Substitutions in a nanobody designed against a Lactobacillus MarR family transcriptional regulator

Target sequence: MNLKKHESISELVNLASVRATYAYEQYDKLMGITQYESIILYELFTHPRLSQKELVYRSGIPKQSISKGIHNLAELGYLEISSADQDKRVKYCSLTESGLAYAREKEGEILAIEKKVIDKLGFDRAALACQILAEWSDLLSKEIANLKEKKQK

Starting nanobody (VHH) sequence: QVQLQESGGGLVQAGGSLRLSCAASGTLYDDEIAGWYRQAPGKERELVASIVLESVTKYADSVKGRFTISRDNAKNTVYLQMNSLKPEDTAVYYCAVGLLSLRQGGRYNQYWGQGTQVTVSS

A model of the two together, with the target as the first chain:
């Protein structure tokens, strides 16, 4: 197999990822909110109660940035923080009544857009794309981990 | 906070069946991708089966037609039904759940279980 073909495929996957991220950034700019606030609002609008750890996991946003975004939204009255019953170190986030209204204003259209995109692609094709990208990420992570182990010898 | 715990492994004779379960300590969301992996002694961990939104499954060629992945999000559990087991299926089986974030450049984050031993005797 030609090495240029492998390099070209890797570039195409990377560019597709960058273009998707850019499209979301343009939406956030249009709505007048920061990327991190938009993602936190989106996650809590679609999943009403998430821990800070779940927000980091689901969004891929660094822990420190999630913590800052949570506190900023709480200061604005959009988000409330509560402790878990069984482990008080675990903090859960939920949107307040005003936070739900704000999230509906800011995120309602991107949810509709995402549905339109999925409808145009076809549900099964969209689900397959997710599975392929997950496999790509897993294989890449495994090979990088193998390299790290090799270099530590 | 979310932890995964596999169960249902054990010793079984060739041709037998096992059902593996993967219980999550927290909510399994329908937008998360679930998978089963296995690692035999001296070999690298390999994907056995994965499932997206209960509609798209993938199986390793070596298990296709014999293994079935499924999920029950109400019970926060992922299953692997293993039929017609062969000695070559002997491995530690791991459950993994992950989420793809297109907003973060296609970042994929996974949680892994501790593994459950499956031993198939001839």
């Amino acid at each position: 197999m030609n090495l240029k073909k492998h390099e070209s495929i890797s570039e195409l996957v990377n560019l597709a990822s960058v273009r998707a991220t850019y499209a979301y950034e343009q939406y956030d700019k249009l709505m007048g909110i920061t990327q991190y606030e938009s993602i936190i609002l989106y996650e809590l609008f679609t999943h009403p109660r998430l821990s800070q750890k779940e927000l980091v996991y689901r969004s891929g946003i660094p822990k420190q940035s999630i913590s800052k975004g949570i506190h900023n939204l709480a200061e604005l009255g959009y988000l409330e923080i509560s402790s878990a019953d069984q482990d008080k170190r675990v903090k859960y986030c939920s949107l307040t009544e005003s936070g739900l209204a704000y999230a509906r204003e800011k995120e309602g259209e991107i949810l509709a857009i995402e549905k339109k995109v999925i409808d145009k692609l076809g549900f099964d094709r969209a689900a397959l794309a997710c599975q392929i990208l997950a496999e790509w990420s897993d294989l890449l992570s495994k090979e990088i981990a193998n390299l790290k182990e090799k270099k530590q010898k | 906070q979310v932890q995964l715990q596999e169960s249902g492994g054990g010793l079984v004779q060739a041709g037998g069946s096992l059902r593996l379960s993967c219980a999550a300590s927290g909510t399994l969301y329908d937008d998360e991708i679930a998978g089963w992996y296995r690692q035999a002694p001296g070999k690298e961990r390999e994907l056995v089966a994965s499932i997206v939104l209960e509609s798209v499954t993938k199986y390793a060629d070596s298990v296709k037609g014999r293994f079935t992945i499924s999920r029950d999000n109400a019970k926060n559990t992922v299953y692997l039904q293993m039929n017609s087991l062969k000695p070559e299926d002997t491995a530690v089986y791991y459950c993994a759940v992950g989420l793809l974030s297109l907003r973060q450049g296609g970042r994929y984050n996974q949680y892994w279980g501790q593994g459950t031993q499956v031993t198939v005797s001839s």

The site is mostly helical. The binder's CDR3 loop reaches target Thr21, Tyr24 and Ile39 and runs along Tyr57 to Gly60, while CDR1 meets target His47, Tyr57 and Arg58. CDR2 and part of the framework lie against the helical stretch from target Phe123 to Asn146. Numbering is sequential along each chain and follows no antibody scheme. All structures are computed, so every effect on binding is a prediction and not a measurement.

The first step is R107A in CDR3, where the arginine rests on target Gly60 and hydrogen-bonds to its backbone. By the model, the variant is about as likely to bind as the starting design, which remains the template, the best design so far. Alanine makes no lasting contact, suggesting that the arginine's interactions add little.

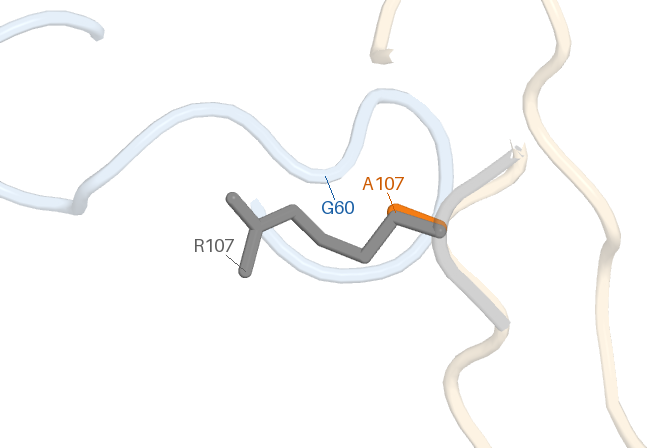
R107A beside target Gly60, with the old side chain in gray, the new one in orange and the target in blue. These views use one predicted model apiece and draw its polar contacts as dashes; the discussion ignores those that don't recur across predictions.

K58R replaces a CDR2 lysine that lies against target Glu135. The model finds this variant more likely to bind, and it becomes the template. The arginine forms a salt bridge with Glu135 and also touches target Leu128 and Gln131. Its longer reach and flat guanidinium group probably let it pair with the acid while covering more of the helix.

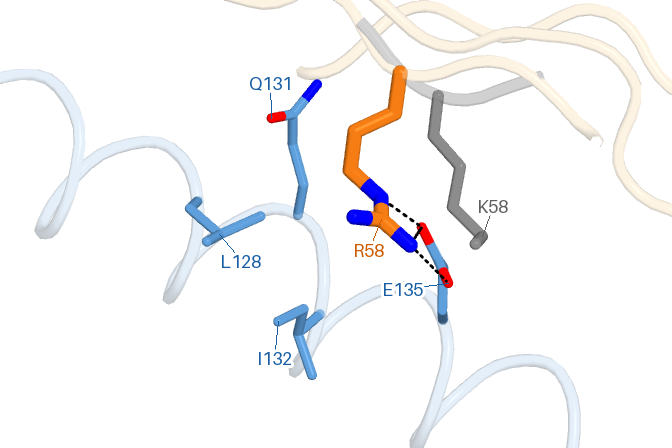
K58R with target Leu128, Gln131, Ile132 and Glu135.

Also in CDR2, V52N changes a valine that sits against target Gln131. Predicted binding becomes far less likely, and the valine stays. The variant cannot be placed on the target with confidence, so its contacts are unknown. One possibility is that a polar amide is poorly accommodated where a compact, nonpolar side chain meets the helix.

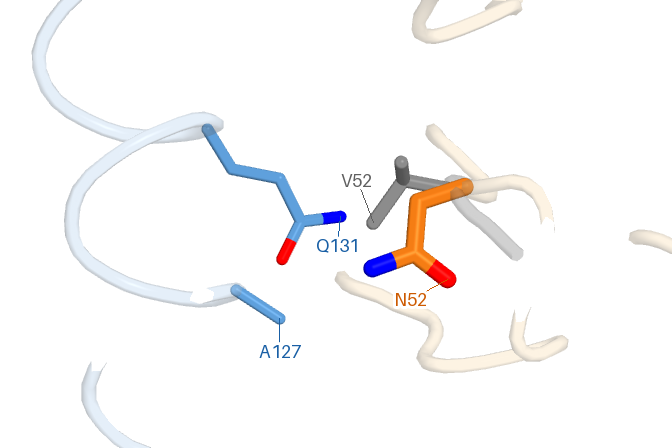
V52N laid onto the template's pose, with target Ala127 and Gln131.

R103F alters a CDR3 arginine that lies along target Tyr24 and Ile39, forms salt bridges with Asp28 and Glu107, and hydrogen-bonds to Ser38. The result is far less likely to bind, by the model, and is set aside. Phenylalanine touches target Tyr24, Ile39 and Tyr42, but the polar interactions disappear. Binder Leu102 also loses its backbone hydrogen bond to target Thr21, and binder Glu32 its packing against target Tyr57. Aromatic contact apparently cannot make up for the lost charge pairing and hydrogen bonding.

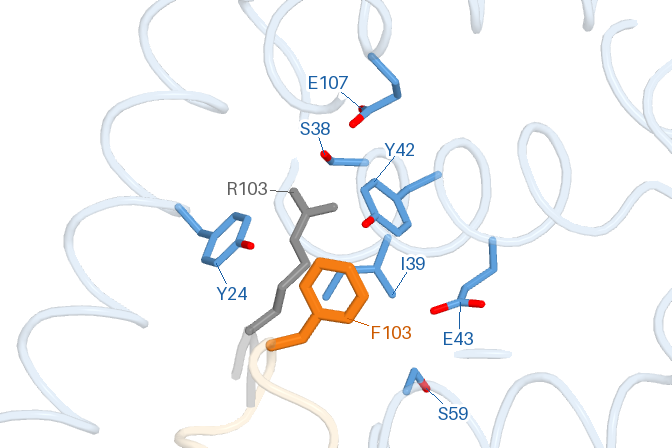
R103F among target Tyr24, Ser38, Ile39, Tyr42 and Glu107.

S50Q lengthens a CDR2 serine that hydrogen-bonds to target Gln131. The modelled likelihood of binding is essentially unchanged, so the template keeps serine. Glutamine leans on Gln131 without the hydrogen bond. Elsewhere, CDR3 gains hydrogen bonds to the target backbone while some packing is lost, including that of binder Arg58 against target Leu128. These shifts may roughly cancel.

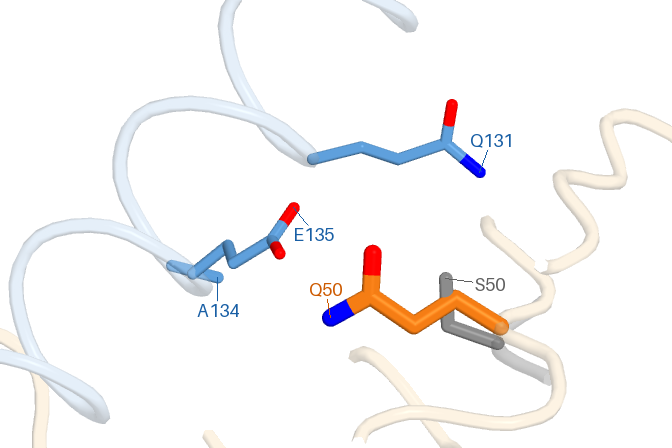
S50Q with target Gln131, Ala134 and Glu135.

In CDR1, Y29L exchanges a tyrosine that touches target His47. The model rates the variant less likely to bind, and it is dropped. Leucine still reaches His47, while nearby binder Glu32 trades its packing against target Tyr57 for a salt bridge with target Arg58. The broad ring may position CDR1 better, although the contacts offer no clear explanation.

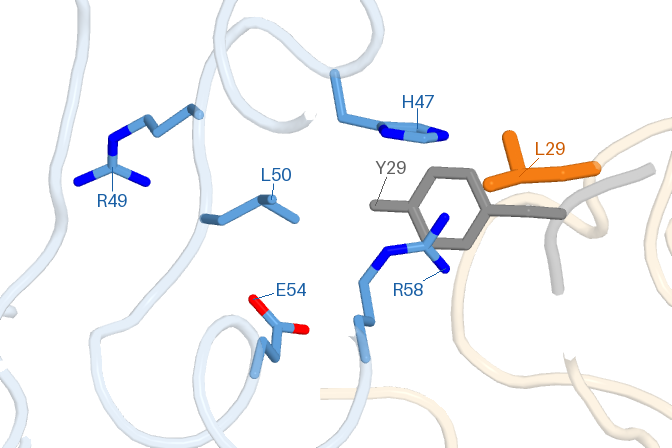
Y29L near target His47, Leu50, Glu54 and Arg58.

G105L adds a side chain to a CDR3 glycine whose backbone hydrogen-bonds to target Ser17 and Thr21. Binding is predicted to be less likely, so glycine is retained. Leucine contacts target Ser17, Val18 and Thr21, but those hydrogen bonds are gone, as is the one from the backbone of binder Arg45 to target Lys142. The added bulk probably holds the loop backbone away from the helix.

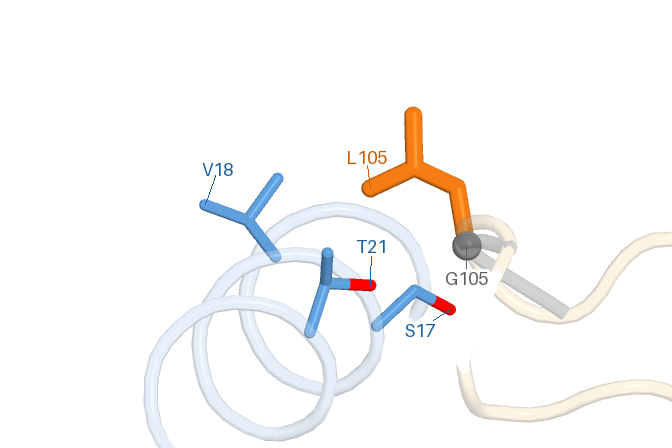
G105L against target Ser17, Val18 and Thr21.

D31S replaces the CDR1 aspartate that forms a salt bridge with target Arg58. This design is less likely to bind in the model and is not kept. Serine only grazes target His47 and Arg58. Binder Glu32 takes over the salt bridge but gives up its hydrogen bond and packing with target Tyr57. The aspartate thus seems useful partly because it leaves its neighbor free to engage the tyrosine.

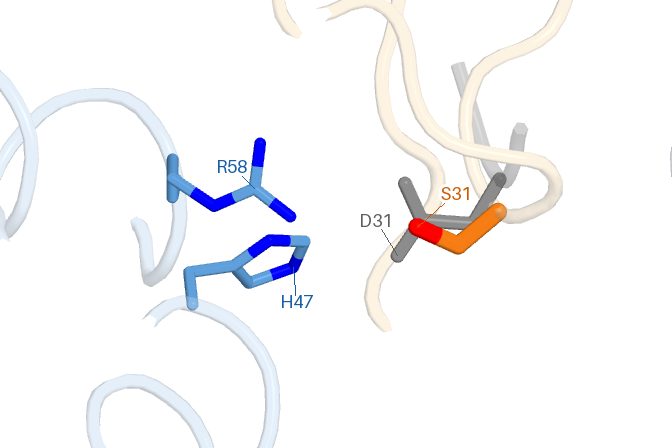
D31S with target His47 and Arg58.

R103H returns to the CDR3 arginine that links target Asp28, Ser38 and Glu107 while resting on Tyr24 and Ile39. By the model, histidine makes the design less likely to bind, and the template stands. The ring meets target Tyr24, Ile39 and Tyr42 without the arginine's polar interactions, and binder Leu102 again loses its hydrogen bond to target Thr21. Histidine is shorter and mostly neutral, which probably makes it a poor partner for the acids.

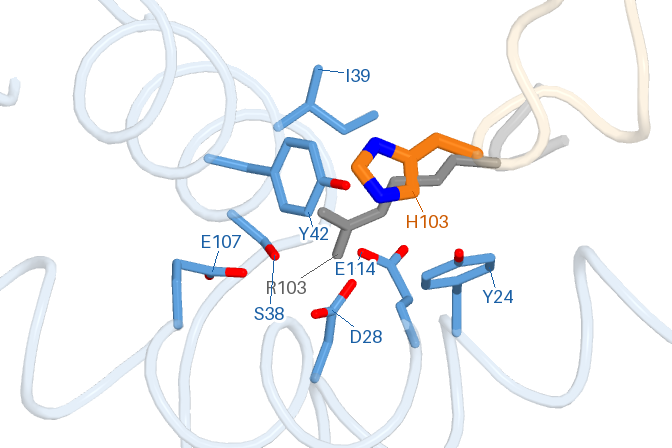
R103H among target Tyr24, Asp28, Ser38, Ile39, Tyr42 and Glu107.

L102N changes the adjacent leucine, whose backbone hydrogen-bonds to target Thr21. The computed chance of binding falls, and leucine remains. Asparagine only brushes target Tyr24, and the bond to Thr21 is lost, along with that between binder Arg45 and target Lys142. Since either residue could supply a backbone bond, the leucine side chain may act by holding the loop in a suitable shape.

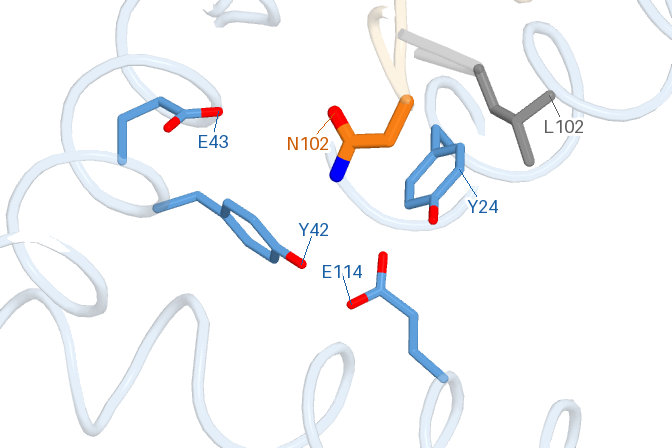
L102N near target Tyr24, Tyr42, Glu43 and Glu114.

R103L puts an aliphatic side chain in place of the arginine that contacts target Tyr24, Asp28, Ser38, Ile39 and Glu107. The model makes this variant far less likely to bind, and it is discarded. Leucine preserves the packing against Tyr24 and Ile39 but forms neither the salt bridges nor the hydrogen bond. Phenylalanine, histidine and leucine all keep the packing and all fare worse, which points to the arginine's charged tip as the important feature.

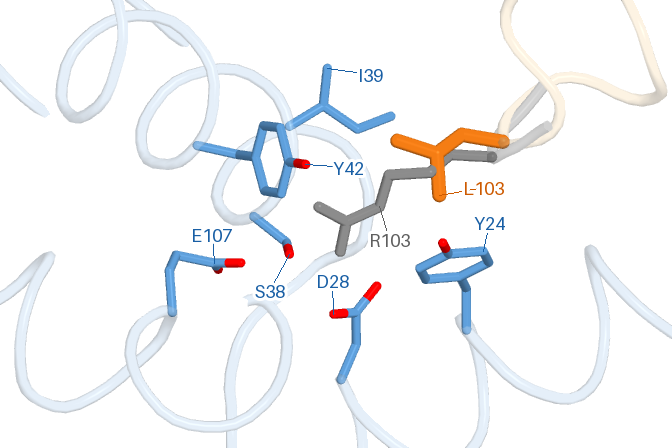
R103L with target Tyr24, Asp28, Ser38, Ile39, Tyr42 and Glu107.

S50K introduces a positive charge at the CDR2 serine that hydrogen-bonds to target Gln131. The variant is predicted to be less likely to bind and is not carried forward. Lysine forms a salt bridge with target Asp138, but Gln131 loses its hydrogen bonds to both this position and the backbone of binder Val56. Glutamine also gives up the serine's bond, at no evident cost, so the further disturbance at Val56 may be what matters.

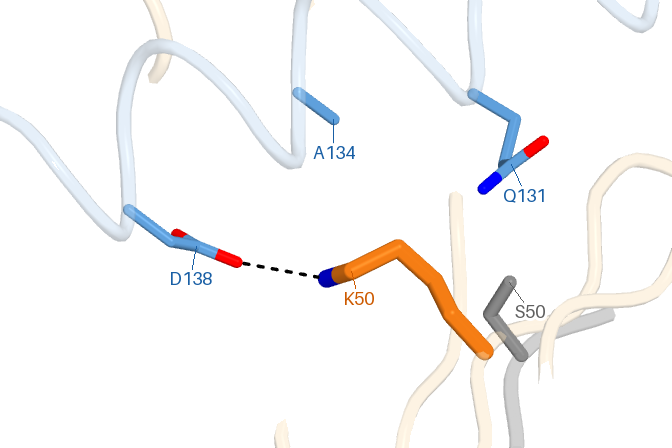
S50K with target Gln131, Ala134 and Asp138.

L53G removes a CDR2 side chain that rests on target Phe123. The design is more likely to bind, by the model, and becomes the template, with K58R retained. Glycine has little contact with Phe123, but binder Val56 now touches target Asp124, and framework Glu44 gains packing against target Lys142 and a hydrogen bond to Asn146. Less bulk or a more flexible turn may let the nanobody settle better along the helix.

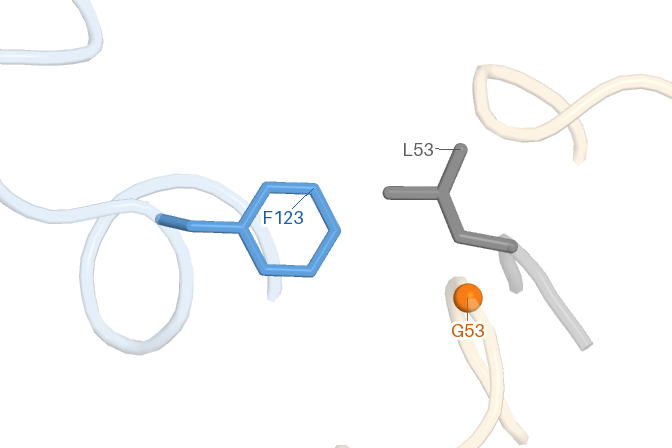
L53G beside target Phe123.

Q104R replaces a CDR3 glutamine lying against target Gly60 and Ile61. Predicted binding is about as likely as before, and the template is unchanged. Arginine keeps these contacts, reaches target Ile39 and hydrogen-bonds to the Gly60 backbone. The cost of ordering and desolvating a long, charged side chain may offset the additions.

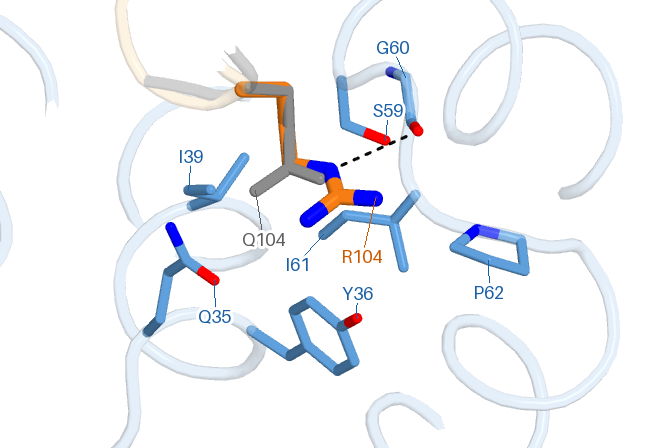
Q104R near target Ile39, Ser59, Gly60, Ile61 and Pro62.

L99K substitutes lysine for a CDR3 leucine in contact with target Tyr57 and Arg58. The model judges the variant more likely to bind, making it the new template. Lysine touches the same residues, presumably through its hydrocarbon stem, and brings its positive charge near that of target Arg58. Such proximity would ordinarily be unfavorable, so the contacts do not explain the gain.

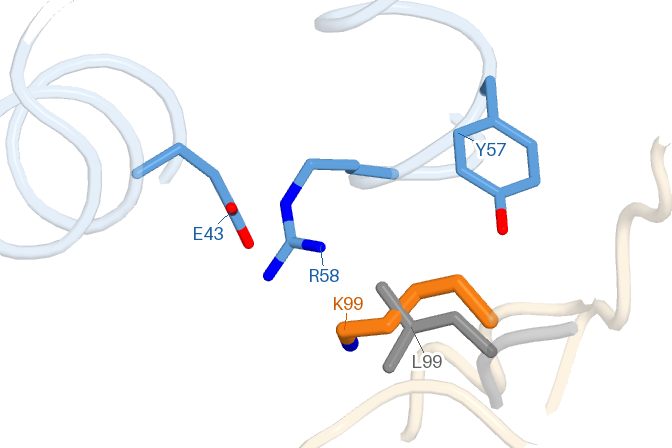
L99K with target Glu43, Tyr57 and Arg58.

I51S changes a CDR2 isoleucine that has only marginal contact with target Gln131. The computed likelihood of binding holds about level, and isoleucine stays. Serine is similarly peripheral, while packing is lost between binder Ile33 and target Gln131 and between binder Arg58 and target Glu135. The position appears to contribute little directly to the interface.

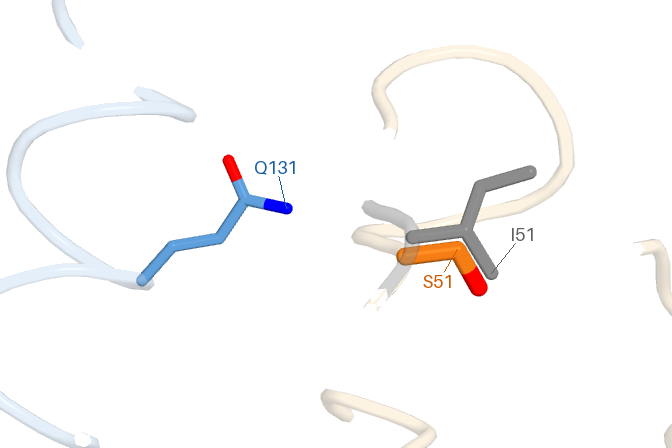
I51S beside target Gln131.

The best design overall carries L53G, K58R and L99K. By the model, it is far more likely to bind than the starting nanobody, and its interface is predicted with confidence.

Final sequence: QVQLQESGGGLVQAGGSLRLSCAASGTLYDDEIAGWYRQAPGKERELVASIVGESVTRYADSVKGRFTISRDNAKNTVYLQMNSLKPEDTAVYYCAVGKLSLRQGGRYNQYWGQGTQVTVSS

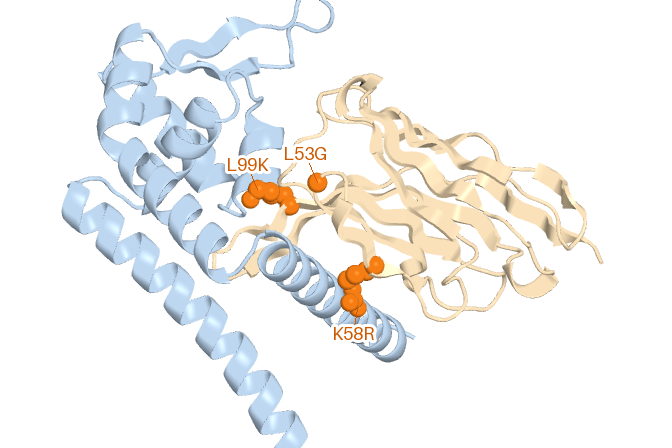
The final complex, with the target in pale blue, the binder in pale orange and the side chains that differ from the start as orange spheres.

The predictions favor a binder anchored by arginine at position 103, where one side chain can lie against target Tyr24 and Ile39 and reach Asp28, Ser38 and Glu107. Around it, binder Leu102 and Gly105 appear to preserve backbone hydrogen bonding to target Thr21. Near target His47, Tyr57 and Arg58, the preferred binder residues are an aromatic Tyr29, an acidic Asp31 and, for unclear reasons, Lys99. Along the helix from target Phe123 to Glu135, the model favors a CDR2 with a neutral polar residue at 50, nonpolar valine at 52, glycine at 53 and arginine at 58. Binder positions 51, 104 and 107 tolerate the substitutions tried, without gain.

The predictions weigh most heavily against asparagine at binder position 52 and a hydrophobic replacement for Arg103. They also disfavor histidine at 103, bulk at 105 and lysine at 50, where new contacts come at the expense of existing hydrogen bonds.